# Designing a minibinder against a halobacterial glycoprotein

The target is a secreted glycoprotein from Halobacteria, and this sequence may be just one domain of it: MIRRKFLAISGLFLSSGCLPELEDSKDSEFLISNKRDSELDVSIRLKGGERGFAVEGFMLDSGETGQFAAGFVGVAKNMTVVAKILSPQEATYQQKEIPVGIPEYDIRIQPNSISVVWVAH

The site is made largely of β-strands, including one near the target's N-terminus and another near the middle of its chain. The binder has 69 residues. Its two strands pair with those target strands through backbone hydrogen bonds, and its two helices also reach the target's surface.

The starting binder is: RRWRVIVFLKGNRRGRRRIREIIEQILRENPDLDRFLRRLLRDLIDMLDEDDDYEDDGDDSAYLEIEEV

This is the structural model for those sequences.
């Protein structure tokens, strides 16, 4: 089995010990709910700033909710979230622009759709 | 059951190509890779190809981290 953690740094980057984009960020919580009756492999991609993106991969049993936290620095008013089913059916996805700065986003994988919702608190 | 992949780029075409090459190498060198991780990395390659429009902001840095959670 390959190493659990890979790091690759290229070019003239000289940074060590600092987070590239999250110097002064606030984390938001993302919940991903599998509302279908089978196990799903899903990926959640966040693209908001010009400096990178994060991808979270989940294996979710039927009815399971996964979660992760992510921070956004230097992002305009919106970011793009892409929720995609990798298995059993790879072509199913939802892409949505969402406002930044919300404490919690809820991604619901429903029988015939994927929805992204949020509530300002 | 969960994998996290962090990619840091500064809209850098060279960094995207470098990350893509590293992922392709991981896939080639590890035919027994966890099935879910392989699927996730393949999807990431497709995403990097789709997002090909970039200004080179003068920074050649690229960062890739893959971690099982």
């Amino acid at each position: 089995m390959i190493r659990r953690k890979f790091l690759a740094i290229s070019g003239l980057f000289l940074s060590s010990g600092c987070l590239p984009e999250l110097e002064d960020s606030k984390d938001s919580e993302f919940l991903i709910s599998n509302k279908r009756d089978s196990e799903l492999d899903v990926s959640i991609r966040l693209k908001g700033g010009e400096r990178g993106f994060a991808v979270e991969g989940f294996m979710l049993d039927s009815g399971e909710t996964g979660q992760f936290a992510a921070g956004f620095v230097g992002v305009a008013k919106n970011m793009t979230v892409v929720a995609k089913i990798l298995s059993p059916q790879e072509a199913t996805y939802q892409q949505k622009e969402i406002p930044v700065g919300i404490p919690e986003y809820d991604i619901r994988i429903q029988p015939n759709s994927i929805s992204v919702v949020w509530v300002a608190h | 059951r969960r994998w996290r992949v962090i990619v840091f780029l500064k809209g850098n075409r060279r960094g995207r190509r470098r990350i893509r090459e590293i992922i392709e190498q991981i896939l080639r060198e590890n035919p027994d890779l966890d099935r879910f991780l392989r699927r996730l990395l393949r999807d990431l390659i497709d995403m990097l190809d789709e997002d090909d429009d970039y200004e080179d902001d003068g920074d050649d840095s690229a960062y890739l981290e893959i971690e099982e959670v």

Every structure and binding outcome here comes from prediction, and none has been measured. Each variant carries one edit and is compared with the parent sequence, meaning the best design up to that point.

## The binder's strands

What does I66Q do in strand 2? It is predicted to destabilize the complex severely. The parent's I66 forms a backbone hydrogen bond with target F6 and rests against its ring, whereas the variant cannot be placed reliably. Glutamine can offer the same backbone bond, so the likely problem is a polar amide where a hydrophobic, strand-favoring side chain used to sit.

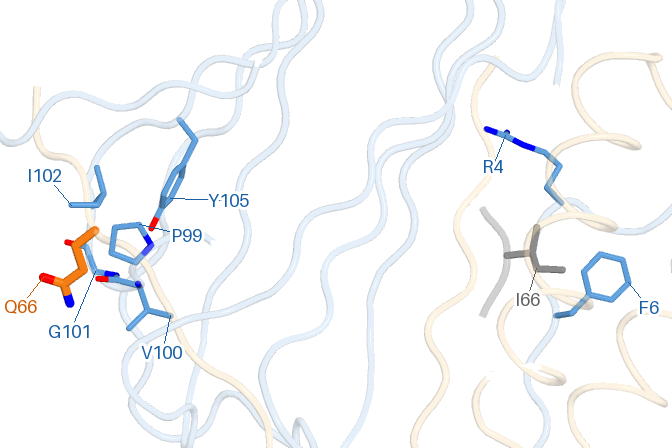
I66Q laid onto the parent's pose near target R4 and F6, with the old side chain gray, the new one orange and target residues blue. The close-ups each come from a single predicted structure, whose polar contacts are dashed; the text counts only contacts that most of the models share.

How does F8Y fare in strand 1? Its predicted effect is neutral, and the parent sequence stays. F8 lies against target P20 and R51. Tyrosine keeps P20, meets target F13 and hydrogen-bonds to target E50, while binder E68 loses its salt bridge to target R4. A new hydrogen bond need not bring a net gain.

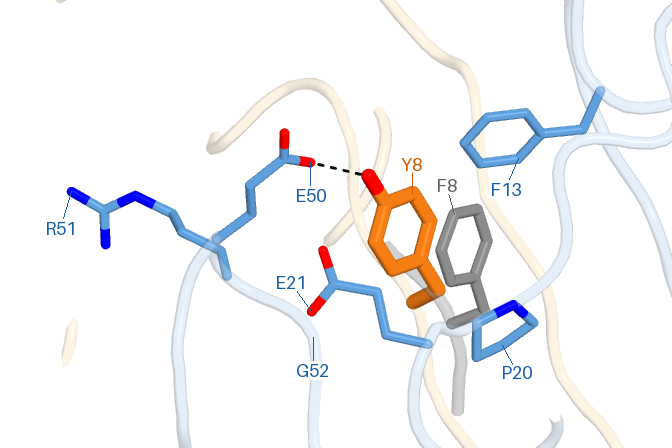
F8Y with target F13, P20, E50 and R51.

And E65Y, in strand 2? This variant ranks about level with the parent and is not kept. E65 lies along target K5 and forms a salt bridge with it, but tyrosine finds no lasting partner. Binder S61 also leaves target F13, and the bridge from binder E68 to target R4 disappears. The K5 pairing appears dispensable.

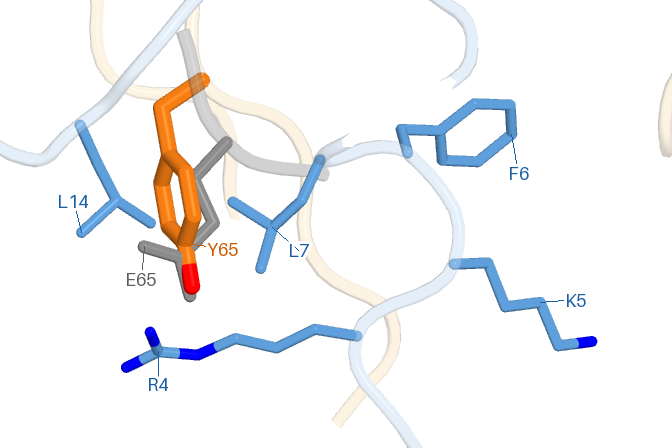
E65Y with target K5, F6 and L7.

What happens with E68L, at the far end of that strand? It underperforms in silico. The glutamate pairs with target R4, which leucine cannot do, and the modelled arrangement becomes uncertain. Lost charge is a plausible cause, although the same bridge vanished without cost in other variants.

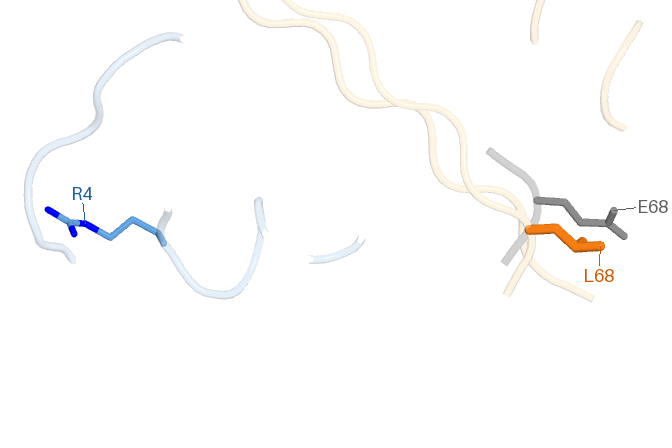
E68L beside target R4.

## Helix 2 and the strand ends

Is D43Q, in helix 2, expected to help or hurt? It is expected to hurt. D43 sits against target K84 and L86 and forms a salt bridge with the lysine. Glutamine is longer and uncharged, and no dependable binding geometry emerges with it. Either difference could be responsible.

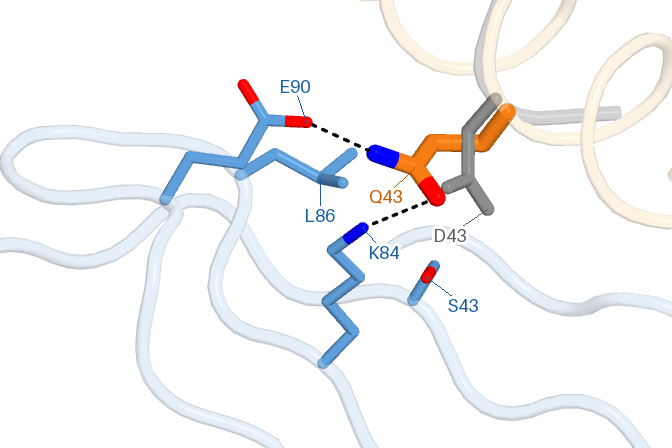
D43Q with target S43, K84 and L86.

What about L40W, a turn earlier in the helix? The predicted effect is strongly negative. L40 nestles against target G57 and L86, while the tryptophan variant has no convincing placement. A glycine lets a helix approach closely, and a bulky indole probably does not fit that narrow space.

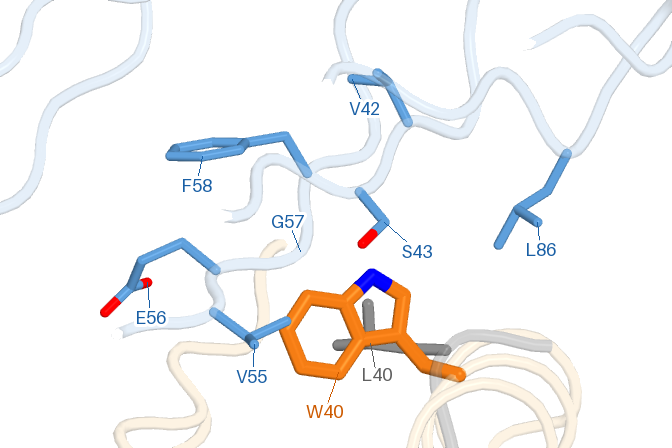
L40W with target V55, G57 and L86.

Back on strand 2, how does E68Y compare with the parent? It ranks lower. The carboxylate that paired with target R4 is gone, and the complex is not modelled with confidence. Since leucine and tyrosine both fall short, the position seems to prefer an acid, or at least to dislike a large uncharged group.

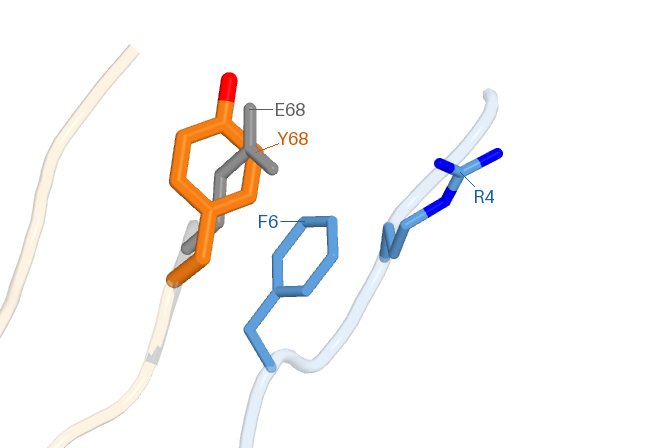
E68Y near target R4 and F6.

What does F36N do in helix 2? It underperforms badly in silico. F36 covers target D41, G57, F58 and M59, and with asparagine the binder finds no well-defined position. A small polar amide is presumably a poor cover for this mostly nonpolar patch.

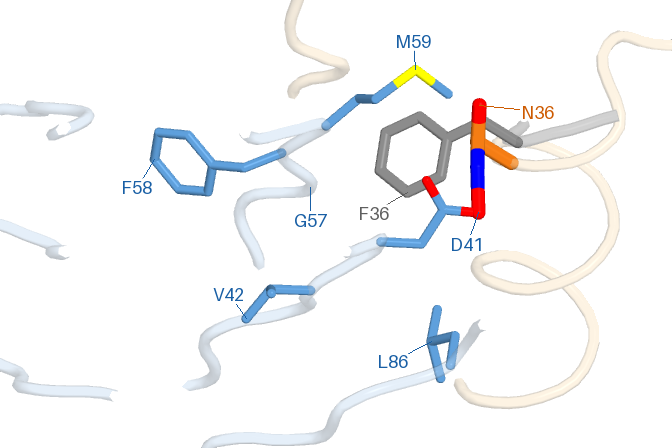
F36N with target D41, G57, F58 and M59.

How does the binder respond to F8Q in strand 1? Its ranking is essentially unchanged, so F8 stays. The ring's contacts with target P20 and R51 give way to glancing ones with target L19, L22 and R51, and binder E68 again loses target R4. With both tyrosine and glutamine tolerated, this side chain seems to contribute little.

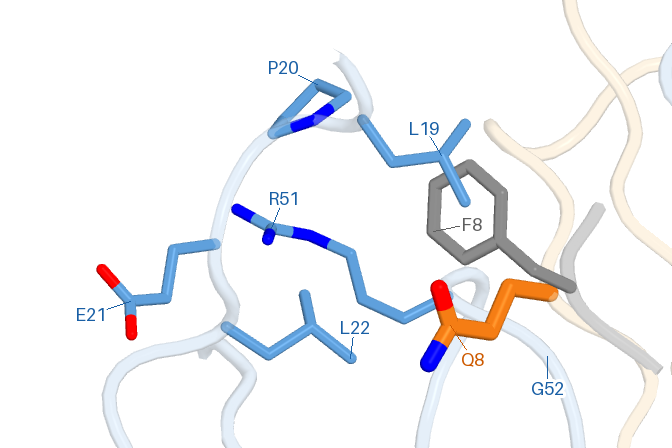
F8Q with target L19, P20, L22 and R51.

What follows from R1E, at the binder's N-terminus? The edit is predicted to destabilize the complex. R1 makes a backbone hydrogen bond with target M59, and the variant yields no trustworthy arrangement. That bond needs no particular side chain, so the cause may be repulsion from the nearby target acids D61 and E64.

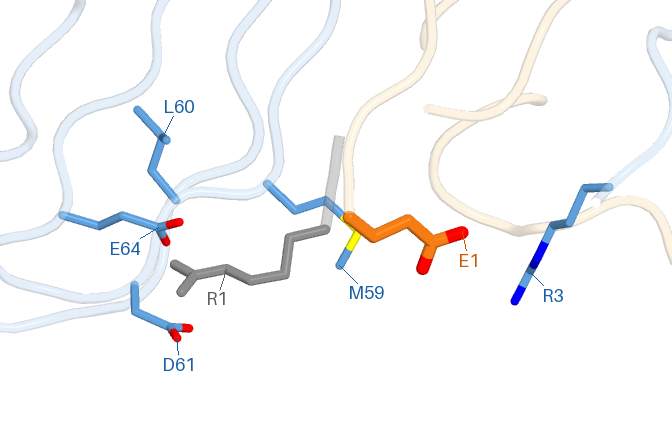
R1E near target M59, D61 and E64.

## Helix 2 against the target's central strand

Where does F36Y rank? It ranks far lower than the parent. Phenylalanine lies over target D41, G57, F58 and M59, yet adding just a hydroxyl leaves the binder's placement unresolved. The site may have no room for that group, or no way to satisfy it once buried.

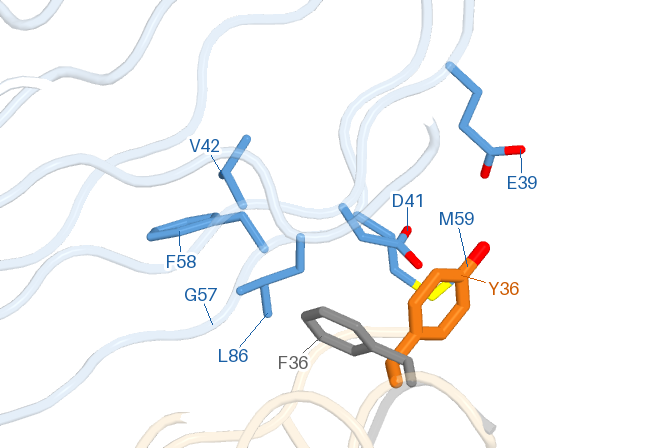
F36Y laid onto the parent's pose near target D41, G57, F58 and M59.

And F36L, at the same position? It outperforms the parent in silico and becomes the new parent sequence. Leucine keeps target D41, G57 and F58 but gives up M59. Binder R2 gains contact with target F68, binder L40 with target S43, and binder R35 forms a salt bridge with target E39, while binder L48 leaves target F53. Taken with asparagine and tyrosine, this suggests a preference for a compact, wholly nonpolar side chain.

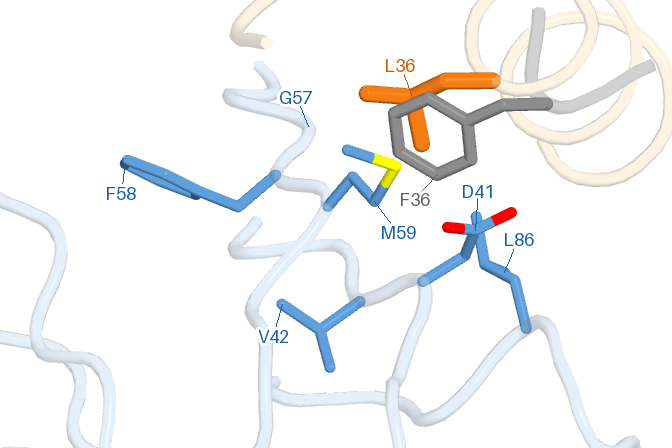
F36L with target D41, G57, F58 and M59.

What is the effect of L44A, farther along the helix? The predicted effect is negative. L44 presses against target F53, which alanine only grazes. Binder L48 regains contact with that ring, but binder D43 loses its close fit against target K84, among other shifts. Position 44 probably needs enough hydrophobic length to reach F53.

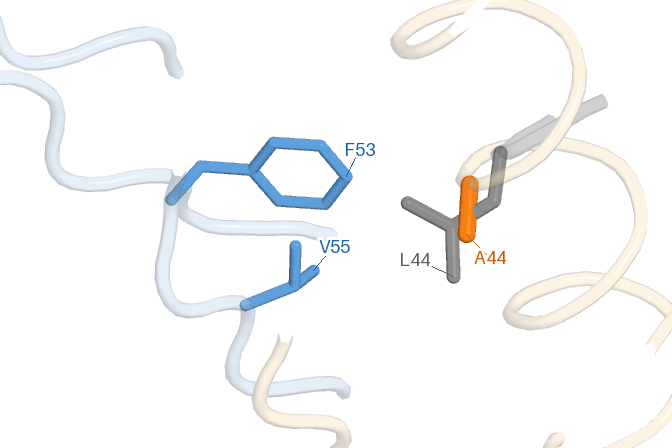
L44A with target F53 and V55.

## Strand side chains and the N-terminus

Does Y63F, in strand 2, change the ranking? It makes no clear difference and is not adopted. Y63 touches target L7, I9, F13 and L19, whereas phenylalanine retains only F13. Binder A62 and L64 also lose backbone bonds to target S10 and A8, while binder R18 gains target I9. The contacts do not explain why these losses cost so little.

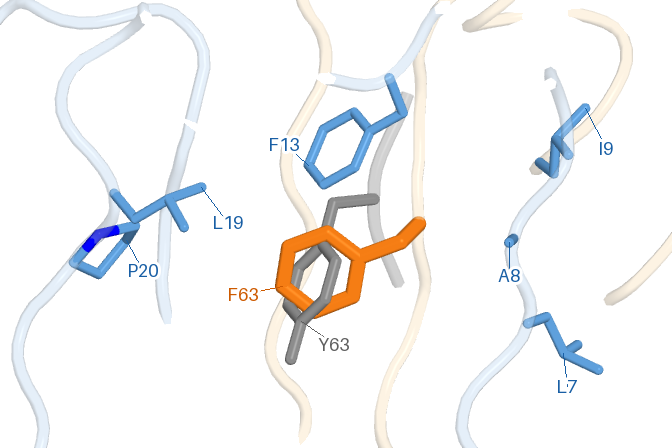
Y63F with target L7, I9, F13 and L19.

How does R2H perform in strand 1? It ties roughly with the parent in silico, so R2 remains. Arginine forms a salt bridge with target E56, lies against target F58 and F68, and hydrogen-bonds to the backbone of target Q67. Histidine hydrogen-bonds to E56 and stays against F58. Keeping those partners may be enough.

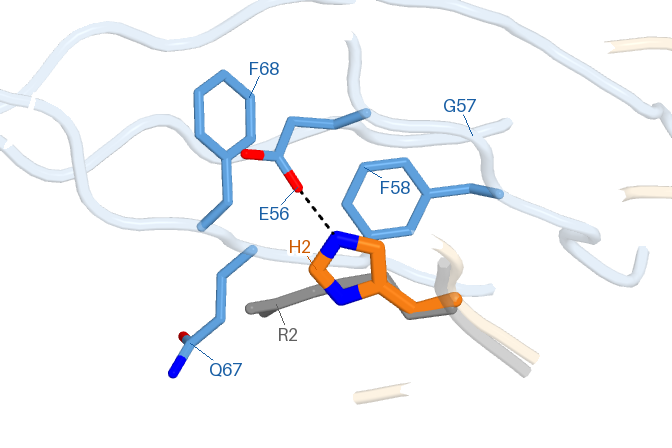
R2H with target E56, F58, Q67 and F68.

What about its neighbor, with R1S? This edit is predicted to stabilize the complex and joins F36L in the parent sequence. Serine makes the same backbone hydrogen bond to target M59 as arginine, so the contacts offer no explanation. Given the glutamate result, a small neutral residue may simply suit this end better than a charged one.

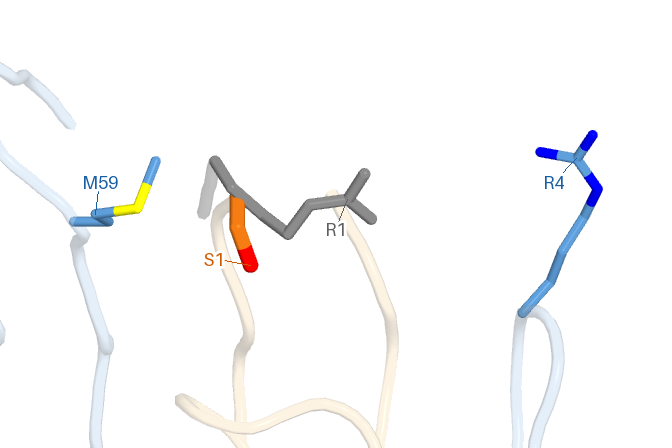
R1S with target R4 and M59.

## Helix 2 and the end of strand 1

How does D43E fare in helix 2? It ranks lower. Glutamate keeps the contacts with target K84 and L86, including the salt bridge, but binder L40 loses target S43 and binder S61 loses its hydrogen bond to the backbone of target L12. Charge alone is evidently not enough. Glutamine and glutamate are both a carbon longer than aspartate, so length probably matters.

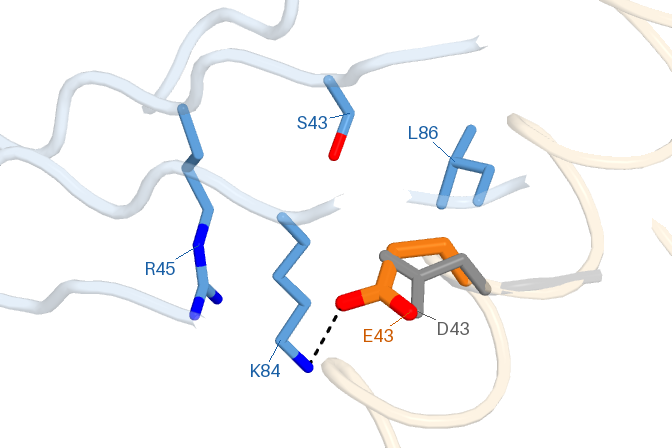
D43E with target S43, R45, K84 and L86.

What does L9R do at the end of strand 1? It is expected to hurt. L9 forms a backbone hydrogen bond with target R51, whereas arginine brings a positive charge close to that same residue, and binder F8 slips off target P20. Repulsion between the arginines is the likely cause.

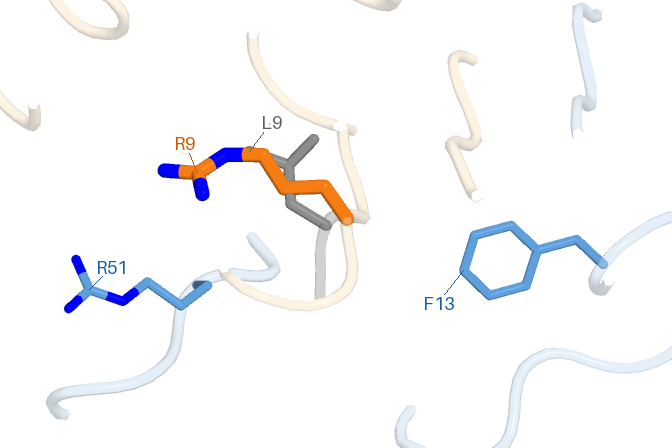
L9R with target F13 and R51.

How does L40I compare in helix 2? Its predicted effect is positive, and it is carried forward. Leucine lies against target S43, G57 and L86, while isoleucine only brushes target V55, G57 and L86. Binder I6 gains target L22, though binder R2 loses target F68 and binder R39 loses a hydrogen bond to target S87. These contacts do not clearly explain the gain, but alongside tryptophan they suggest a tight space that favors less crowding.

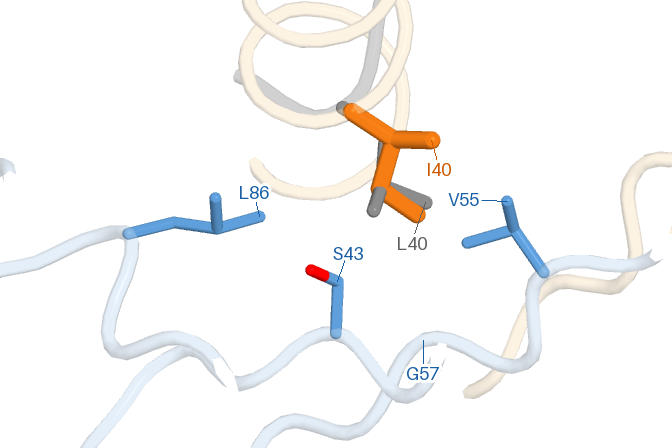
L40I with target S43, V55, G57 and L86.

## The resulting complex

The best design combines R1S, F36L and L40I. It ranks far higher than the starting binder, and its interface is predicted with confidence.

Its sequence is: SRWRVIVFLKGNRRGRRRIREIIEQILRENPDLDRLLRRILRDLIDMLDEDDDYEDDGDDSAYLEIEEV

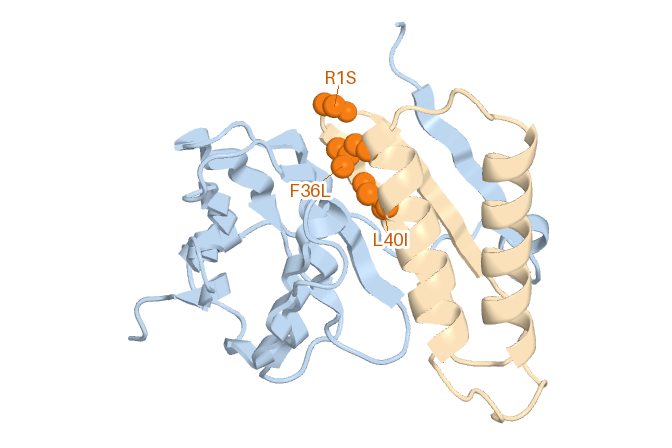
The whole final complex, with the target pale blue, the binder pale orange and the side chains that differ from the start as orange spheres.

## What this target wants from a binder

The predictions favor strand pairing on both sides of the site. Binder positions 1, 3, 5, 7 and 9 bond to the backbone of target M59, G57, V55, F53 and R51, while positions 62, 64, 66 and 68 follow target S10, A8, F6 and R4.

Over that framework, they favor well-fitted hydrophobic side chains: isoleucine at binder position 66 against target F6, leucine at 36 and isoleucine at 40 near target G57, and leucine at 44 reaching target F53. The preferred polar residues are a short aspartate at 43 facing target K84, glutamate at 68 near target R3 and R4, and a small neutral serine at 1. Binder positions 2, 8, 63 and 65 tolerate the edits tried, without a predicted gain.

The models argue against polar groups at binder positions 36 and 66, a bulky ring at 40, a longer side chain at 43, a shortened one at 44 and a large uncharged one at 68. They also disfavor an acid at position 1 and a positive charge at position 9, beside target R51.